Researcher: The target is a flavodoxin from Urinicoccus, possibly a single domain of it. Our 79-residue minibinder faces a site made mostly of loops.

Target sequence: MKKDTLVVYFSCGGTTEWAGKTLAGILGCGSYPLEAQESYTKEDLDWRNPDSRSSLEMKDEGARPAYKKLPVDLEDYGRIFIGFPIWWGIEPRIIDHFLEEEDFKGKEVVPFATSGGSPIDKAQDRLEEKYGPRLKILRGQRLNRSLEKEDVEAWIQGLTSEK

Starting binder: QDILEQLAEMPLDDARDLIRQVIDENGITSVDEFIDFFVDASEGDHEFVYEYFRNGEYASDPRFANAPELVAALREALR

Here is the predicted structure of the unmutated complex.
Amino acid sequence: MKKDTLVVYFSCGGTTEWAGKTLAGILGCGSYPLEAQESYTKEDLDWRNPDSRSSLEMKDEGARPAYKKLPVDLEDYGRIFIGFPIWWGIEPRIIDHFLEEEDFKGKEVVPFATSGGSPIDKAQDRLEEKYGPRLKILRGQRLNRSLEKEDVEAWIQGLTSEK
Amino acid sequence: QDILEQLAEMPLDDARDLIRQVIDENGITSVDEFIDFFVDASEGDHEFVYEYFRNGEYASDPRFANAPELVAALREALR
Repeated sequence: MKKDTLVVYFSCGGTTEWAGKTLAGILGCGSYPLEAQESYTKEDLDWRNPDSRSSLEMKDEGARPAYKKLPVDLEDYGRIFIGFPIWWGIEPRIIDHFLEEEDFKGKEVVPFATSGGSPIDKAQDRLEEKYGPRLKILRGQRLNRSLEKEDVEAWIQGLTSEK
Repeated sequence: QDILEQLAEMPLDDARDLIRQVIDENGITSVDEFIDFFVDASEGDHEFVYEYFRNGEYASDPRFANAPELVAALREALR
């Protein structure tokens, strides 16, 4: 098991959970859900309603949904993969809360995303712009159902950019 | 599931059959209901899914170049 690596994922419908568990299995490391303190209901996720919880959160750049404490101490890990679905082209606000609330000093943060087809690029750029001055944010990937060990190995090998 | 990439990659006749199967199995009666089904499957990627199935967009992305044909198939299946 890779002692230095952890996968954390936010998932409401199970697709990102599958991606996170599959990635962790390939990497040989643990995975844990980042769970909202209040679970998102179907009504909360109704993007057609401009007053739904997710709609309001994504309109408000300052929104920081509460989340449950992880059952592990992040201090023990040097590289943390953080997975999420694409919401309105970027990361859900709970991801911003996690990156701001927890101590990632000295750690590598590797984002990954699931989507219907939206690329991770806009979320990646936003995360790098907002947190890159303070955090080491590496190049993430959009993951899909055909995730194979070889794809992960190529991705991880590409992350080795600094000496 | 990433069913949109499956639809984009399979032969068009197979994609038509899958679209009809999804419609029948889920009691879908409109393009908007079909869109909602796939937004849920992608955990909220509505900006991509809506443009793809409503407008046939993303044909410039090679993975989704068949979007206009799939939109036509969807509309025919719901007639």

Modeller: The site includes the target's Ser11 to Thr16, Trp47 and Arg48, Pro85 to Trp88, Ser115 to Ser118, and Arg142 to Arg145. All structures and binding effects here are computed, not measured.

Researcher: The first round applies E43Q, E47D and R63K to the starting design. What happens?

Modeller: They are predicted to weaken binding greatly, leaving no reliable placement on the target. The binder's Glu43 normally hydrogen bonds to the target's Ser11 and the backbone from Cys12 to Thr16. Such a loop probably favors a carboxylate over glutamine's neutral amide, though the other substitutions could contribute. The starting design remains the current lead.

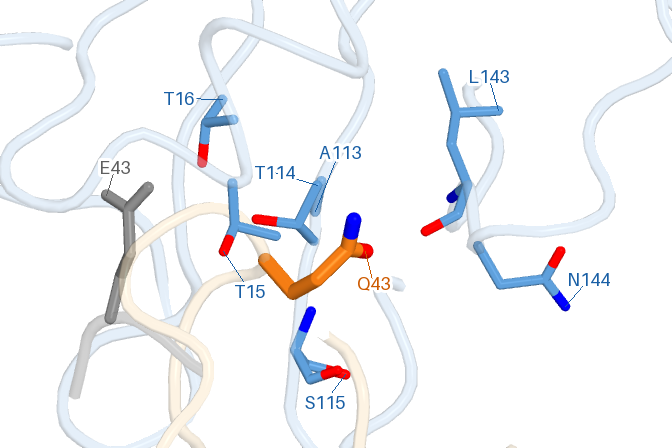
E43Q overlaid on the earlier pose near target Thr15, Thr16 and Ser115, with the old side chain gray, the new one orange and target residues blue. The close-ups each come from a single predicted structure, whose polar contacts are dashed; the description keeps to bonds found in a majority of the models.

Researcher: What about A8R with A41E?

Modeller: This is a better predicted binder and becomes the current lead. In the binder's first helix, Ala8 had no lasting contact, whereas arginine reaches the backbone of target Gly116 with a hydrogen bond, despite the nearby positive Arg142. Glu41 keeps alanine's backbone bond to target Thr15. The binder's Arg63 also trades its proximity to Arg142 for a bond to the backbone of target Gly117, while its Leu4 and Phe64 lose packing. The new bonds may explain the gain, but neither substitution is isolated.

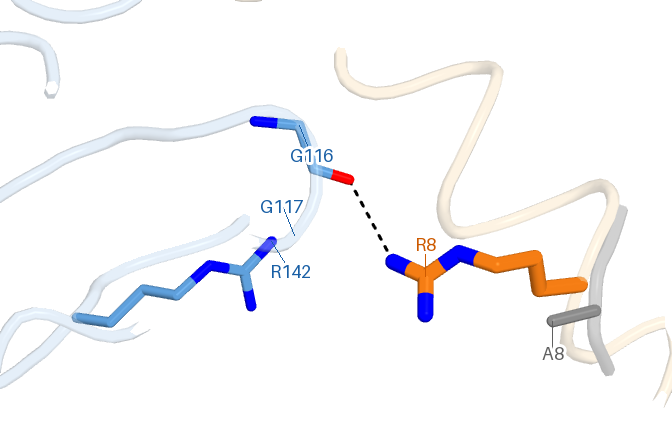
A8R beside target Gly116, Gly117 and Arg142.

Researcher: With those carried forward, how do D32A, I35L and Y50W fare?

Modeller: Expect a much weaker binder, with no dependable pose. Alanine cannot form Asp32's salt bridge to target Arg48, and tryptophan adds bulk where Tyr50 rests against target Trp47. Either might matter more than changing Ile35, which only grazes those target residues.

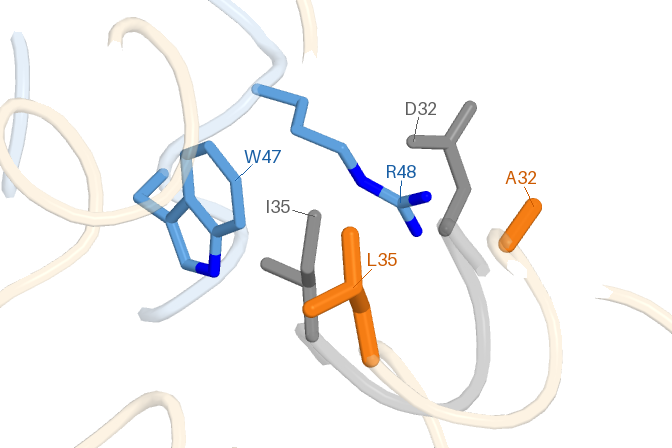
D32A and I35L near target Trp47 and Arg48.

Researcher: And D2A with E43M?

Modeller: Predicted binding weakens sharply, and the complex becomes uncertain. Asp2 lies against target Arg145, but the likelier cause is methionine at 43, which cannot reproduce glutamate's hydrogen bond network.

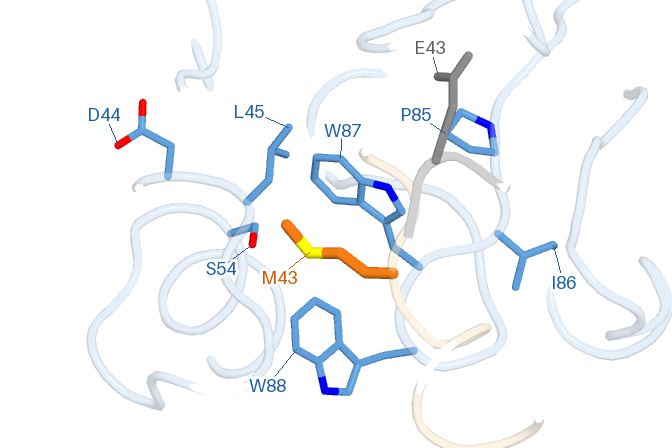
E43M overlaid on the earlier pose near target Pro85, Ile86 and Trp87.

Researcher: What do E5Y and F48H do?

Modeller: They give a far poorer predicted binder that finds no settled position. The binder's Glu5 pairs with target Arg142 and hydrogen bonds to Asn144, and tyrosine lacks its charge. The binder's Phe48 covers target Gly116 to Ser118, where a smaller, more polar histidine may fit less well.

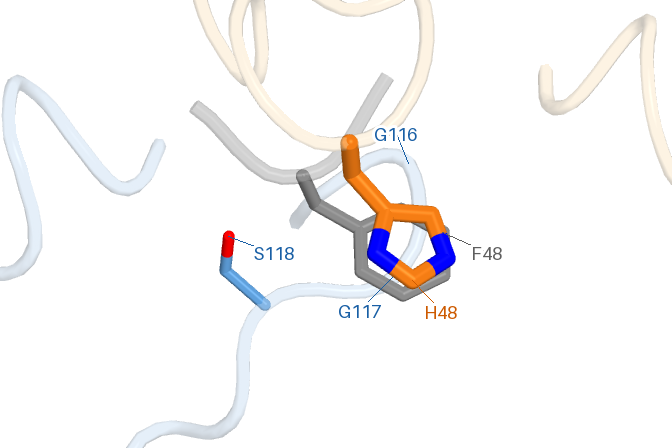
F48H beside target Gly116, Gly117 and Ser118.

Researcher: How about D36H with F48I?

Modeller: The pair is predicted to weaken binding severely, without a trustworthy pose. Histidine removes the negative charge that Asp36 offers target Arg48. Isoleucine keeps binder position 48 hydrophobic, but its branched shape may be a poor replacement for a flat ring against glycines.

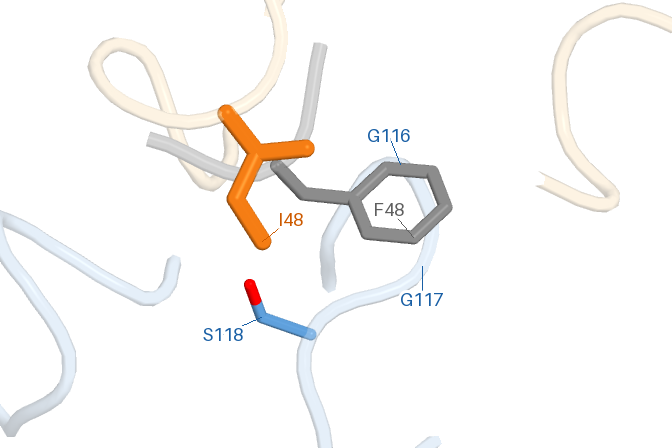
F48I beside target Gly116, Gly117 and Ser118.

Researcher: Next come S42T, E43Y and E47Y.

Modeller: That variant is expected to be a far weaker binder, and its placement is unclear. The binder's Ser42 touches target Ser115, and its Glu47 touches Trp88. I mainly suspect position 43, where a bulky neutral ring replaces the enclosed carboxylate.

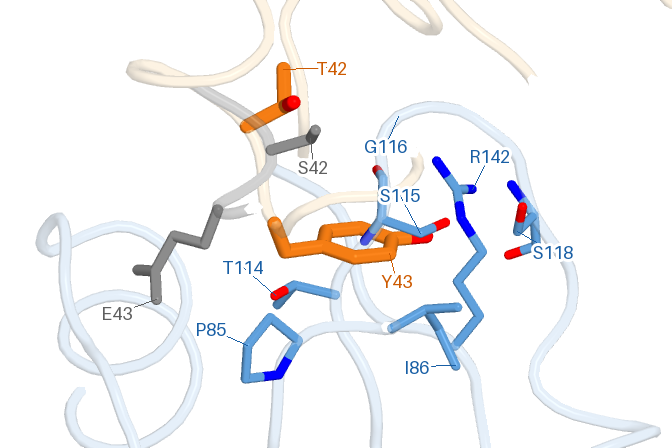
E43Y and S42T overlaid on the earlier pose near target Pro85, Ile86 and Ser115.

Researcher: What comes of L4M, H46F and E47D?

Modeller: It is a poorer predicted binder, though it still docks. Phe46 keeps histidine's contact with target Trp47 and Trp88 and adds Arg48, but loses the hydrogen bond to Trp88. The binder's Tyr50 also loses contact with Trp47. Those losses may outweigh a new backbone bond between binder Asp45 and target Ile86. Asp47 still meets target Trp88, and Met4, like leucine, only brushes target Gly116.

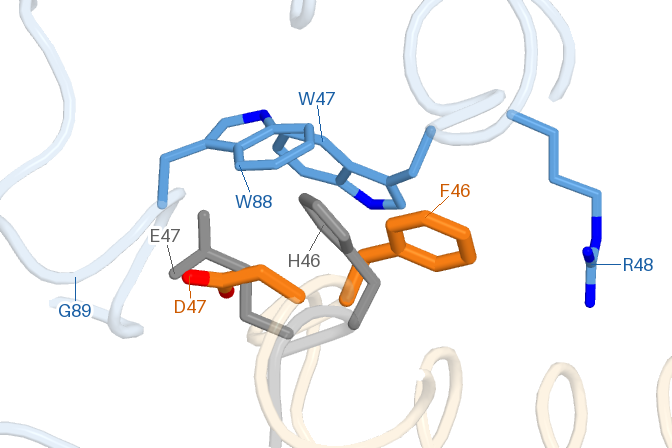
H46F and E47D near target Trp47, Arg48 and Trp88.

Researcher: And R20A, H46P and Y50E?

Modeller: Binding is predicted to weaken substantially, with no convincing complex. Arg20 has no stable target contact, but His46 and Tyr50 present rings to the target's tryptophans. Both rings disappear, and proline may also distort the binder's fourth helix.

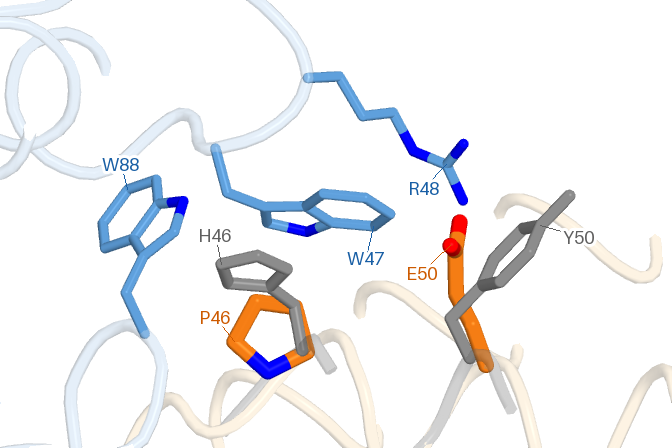
H46P and Y50E overlaid on the earlier pose near target Trp47, Arg48 and Trp88.

Researcher: What if we take D36V and G44V?

Modeller: We get a much poorer predicted binder, lacking a defined pose. Valine cannot keep Asp36's salt bridge to target Arg48. Gly44 only skims target Ile86 and Trp87, but it sits between the binder's Glu43 and Asp45, where a side chain might strain the loop.

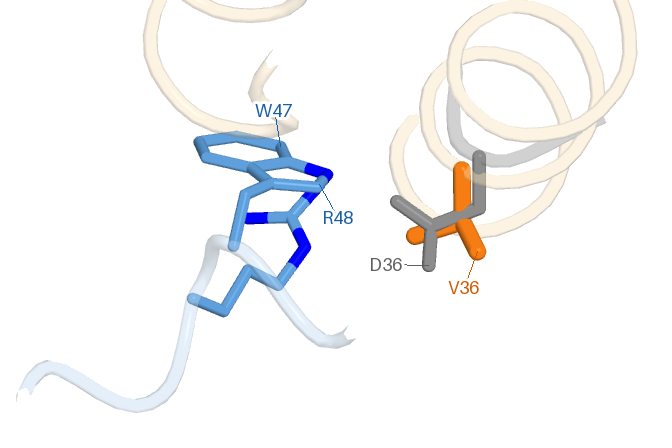
D36V overlaid on the earlier pose near target Trp47 and Arg48.

Researcher: How do V39Y, S42A and E47F turn out?

Modeller: They are predicted to weaken binding heavily, leaving the docking unresolved. Val39 sits against target Trp47, where tyrosine may be too large. Alanine removes a hydroxyl beside target Ser115, and phenylalanine replaces an acid beside Trp88, so the cause is ambiguous.

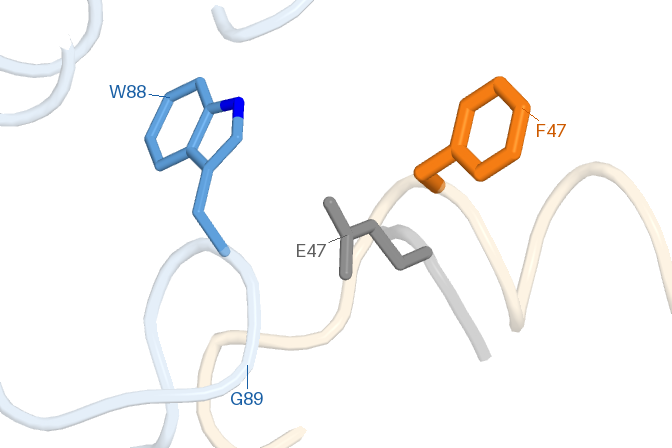
E47F overlaid on the earlier pose near target Trp88 and Gly89.

Researcher: What about H46Y, F48R and R63T?

Modeller: This is expected to be a much weaker binder, with no credible placement. Tyrosine enlarges the ring beside the target's tryptophans, arginine puts a flexible cation where Phe48 covers the target's glycines, and threonine is probably too short for Arg63's bond to target Gly117.

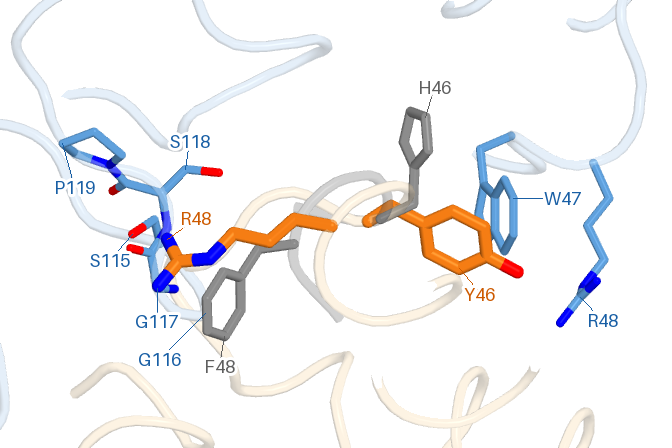
H46Y and F48R overlaid on the earlier pose near target Trp47, Arg48 and Ser115 to Pro119.

Researcher: And L4M, F38L and S42T?

Modeller: Together they are predicted to strengthen binding, and all join the current lead. Met4 now lies against target Gly116, which leucine only grazed. Thr42, with its extra methyl, keeps serine's contact with target Ser115 and adds Gly116. Neither residue at binder position 38 holds a target contact. Closer packing plausibly helps, though no single substitution can take the credit. L4M and S42T each appeared in a weaker predicted binder earlier, so a combination can mask a tolerated change.

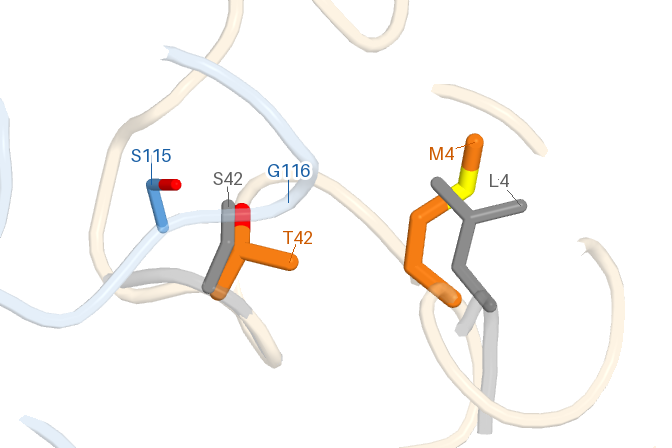
S42T and L4M beside target Ser115 and Gly116.

Researcher: On that design, what do R8E and V39F do?

Modeller: They make a far poorer predicted binder, without a secure pose. Glutamate might seem suited to the nearby target Arg142, but it cannot donate Arg8's hydrogen bond to the backbone of target Gly116. Phenylalanine at 39, like tyrosine earlier, may also crowd target Trp47.

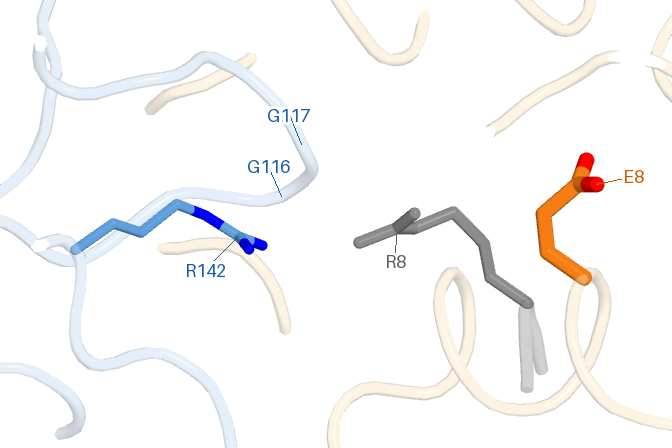
R8E beside target Gly116, Gly117 and Arg142.

Researcher: How does E43M fare with D45N?

Modeller: A large weakening of binding is predicted, and no clear complex forms. Besides Glu43's network, this disturbs Asp45, which hydrogen bonds to the target backbone from Gly116 to Ser118 and to Ser118's side chain. Asparagine keeps the shape without the charge, but its effect cannot be separated from methionine's.

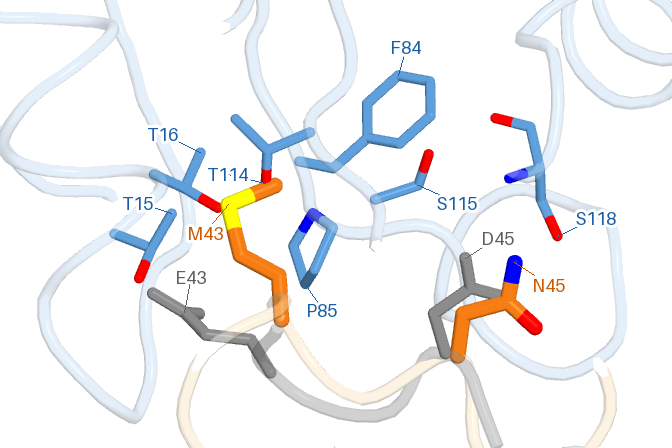
E43M and D45N overlaid on the earlier pose near target Thr15, Thr16, Ser115 and Ser118.

Researcher: And D36N, G44R and D45Q?

Modeller: Expect a far weaker binder whose position is undetermined. Amides replace the acids facing target Arg48 and the target's Gly116 loop, while arginine adds bulk and positive charge near its Ile86 and Trp87. Any of these could be responsible.

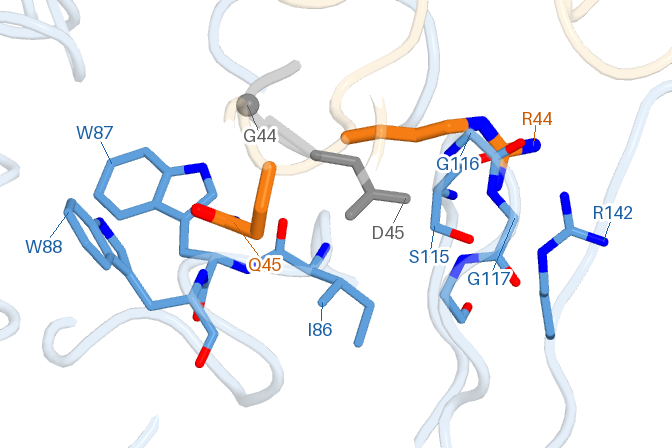
D45Q and G44R overlaid on the earlier pose near target Ile86 to Trp88 and Ser115 to Ser118.

Researcher: What about T42V, H46P and V71S?

Modeller: These are predicted to weaken binding greatly, with no reliable arrangement. Valine resembles Thr42 in shape but lacks its hydroxyl beside target Ser115 and Gly116. Proline again removes His46's ring from the target's tryptophans. Val71 makes no regular target contact, so any effect there is probably indirect.

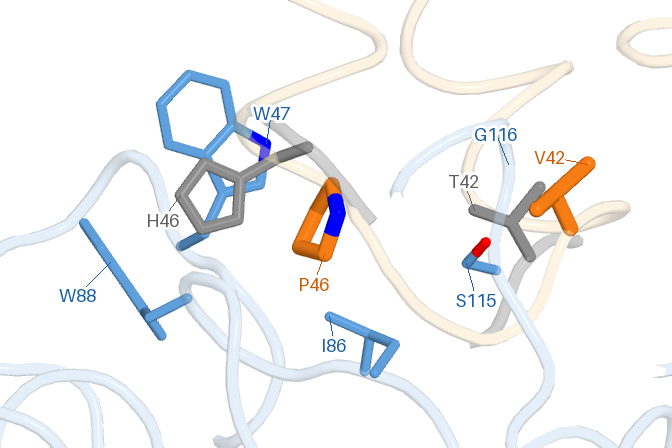
T42V and H46P near target Trp47, Trp88, Ser115 and Gly116.

Researcher: Which design comes out best overall?

Modeller: The one carrying L4M, A8R, F38L, A41E and S42T. It is a far better predicted binder than the start, with a confidently modelled interface.

Final binder: QDIMEQLREMPLDDARDLIRQVIDENGITSVDEFIDFLVDETEGDHEFVYEYFRNGEYASDPRFANAPELVAALREALR

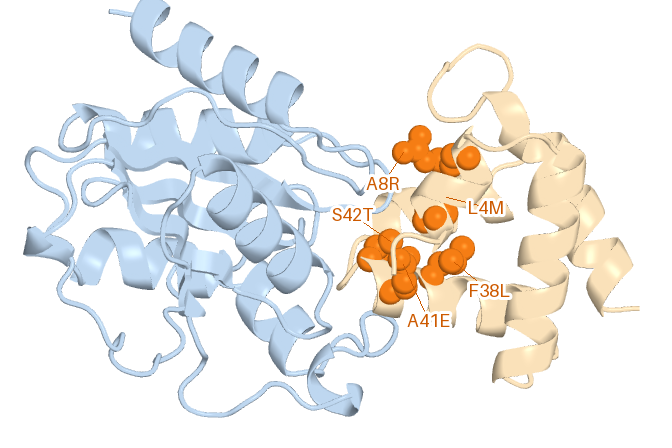
The final complex, with the target pale blue, the binder pale orange and side chains that differ from the start as orange spheres.

Researcher: So what does this target want from a binder?

Modeller: The predictions favor an acidic binder loop, with Glu43 bonding to the target's Ser11 to Thr16, Asp45 bonding to its Gly116 to Ser118, and a small Gly44 between them. They also favor acids facing the target's arginines: Asp32 and Asp36 for Arg48, and Glu5 for Arg142.

Around target Gly116, the preferred binder offers close packing from Met4 and Thr42, a flat ring from Phe48, and a hydrogen bond donor from Arg8, with Arg63 kept nearby. Against the target's Trp47 and Trp88, it keeps a compact Val39, the rings of His46 and Tyr50, and Glu47.

The predictions argue against neutralizing the interface acids, putting large aromatics at 39 or proline at 46, and replacing Phe48. Because substitutions always came in groups, each preference for an individual position remains an inference.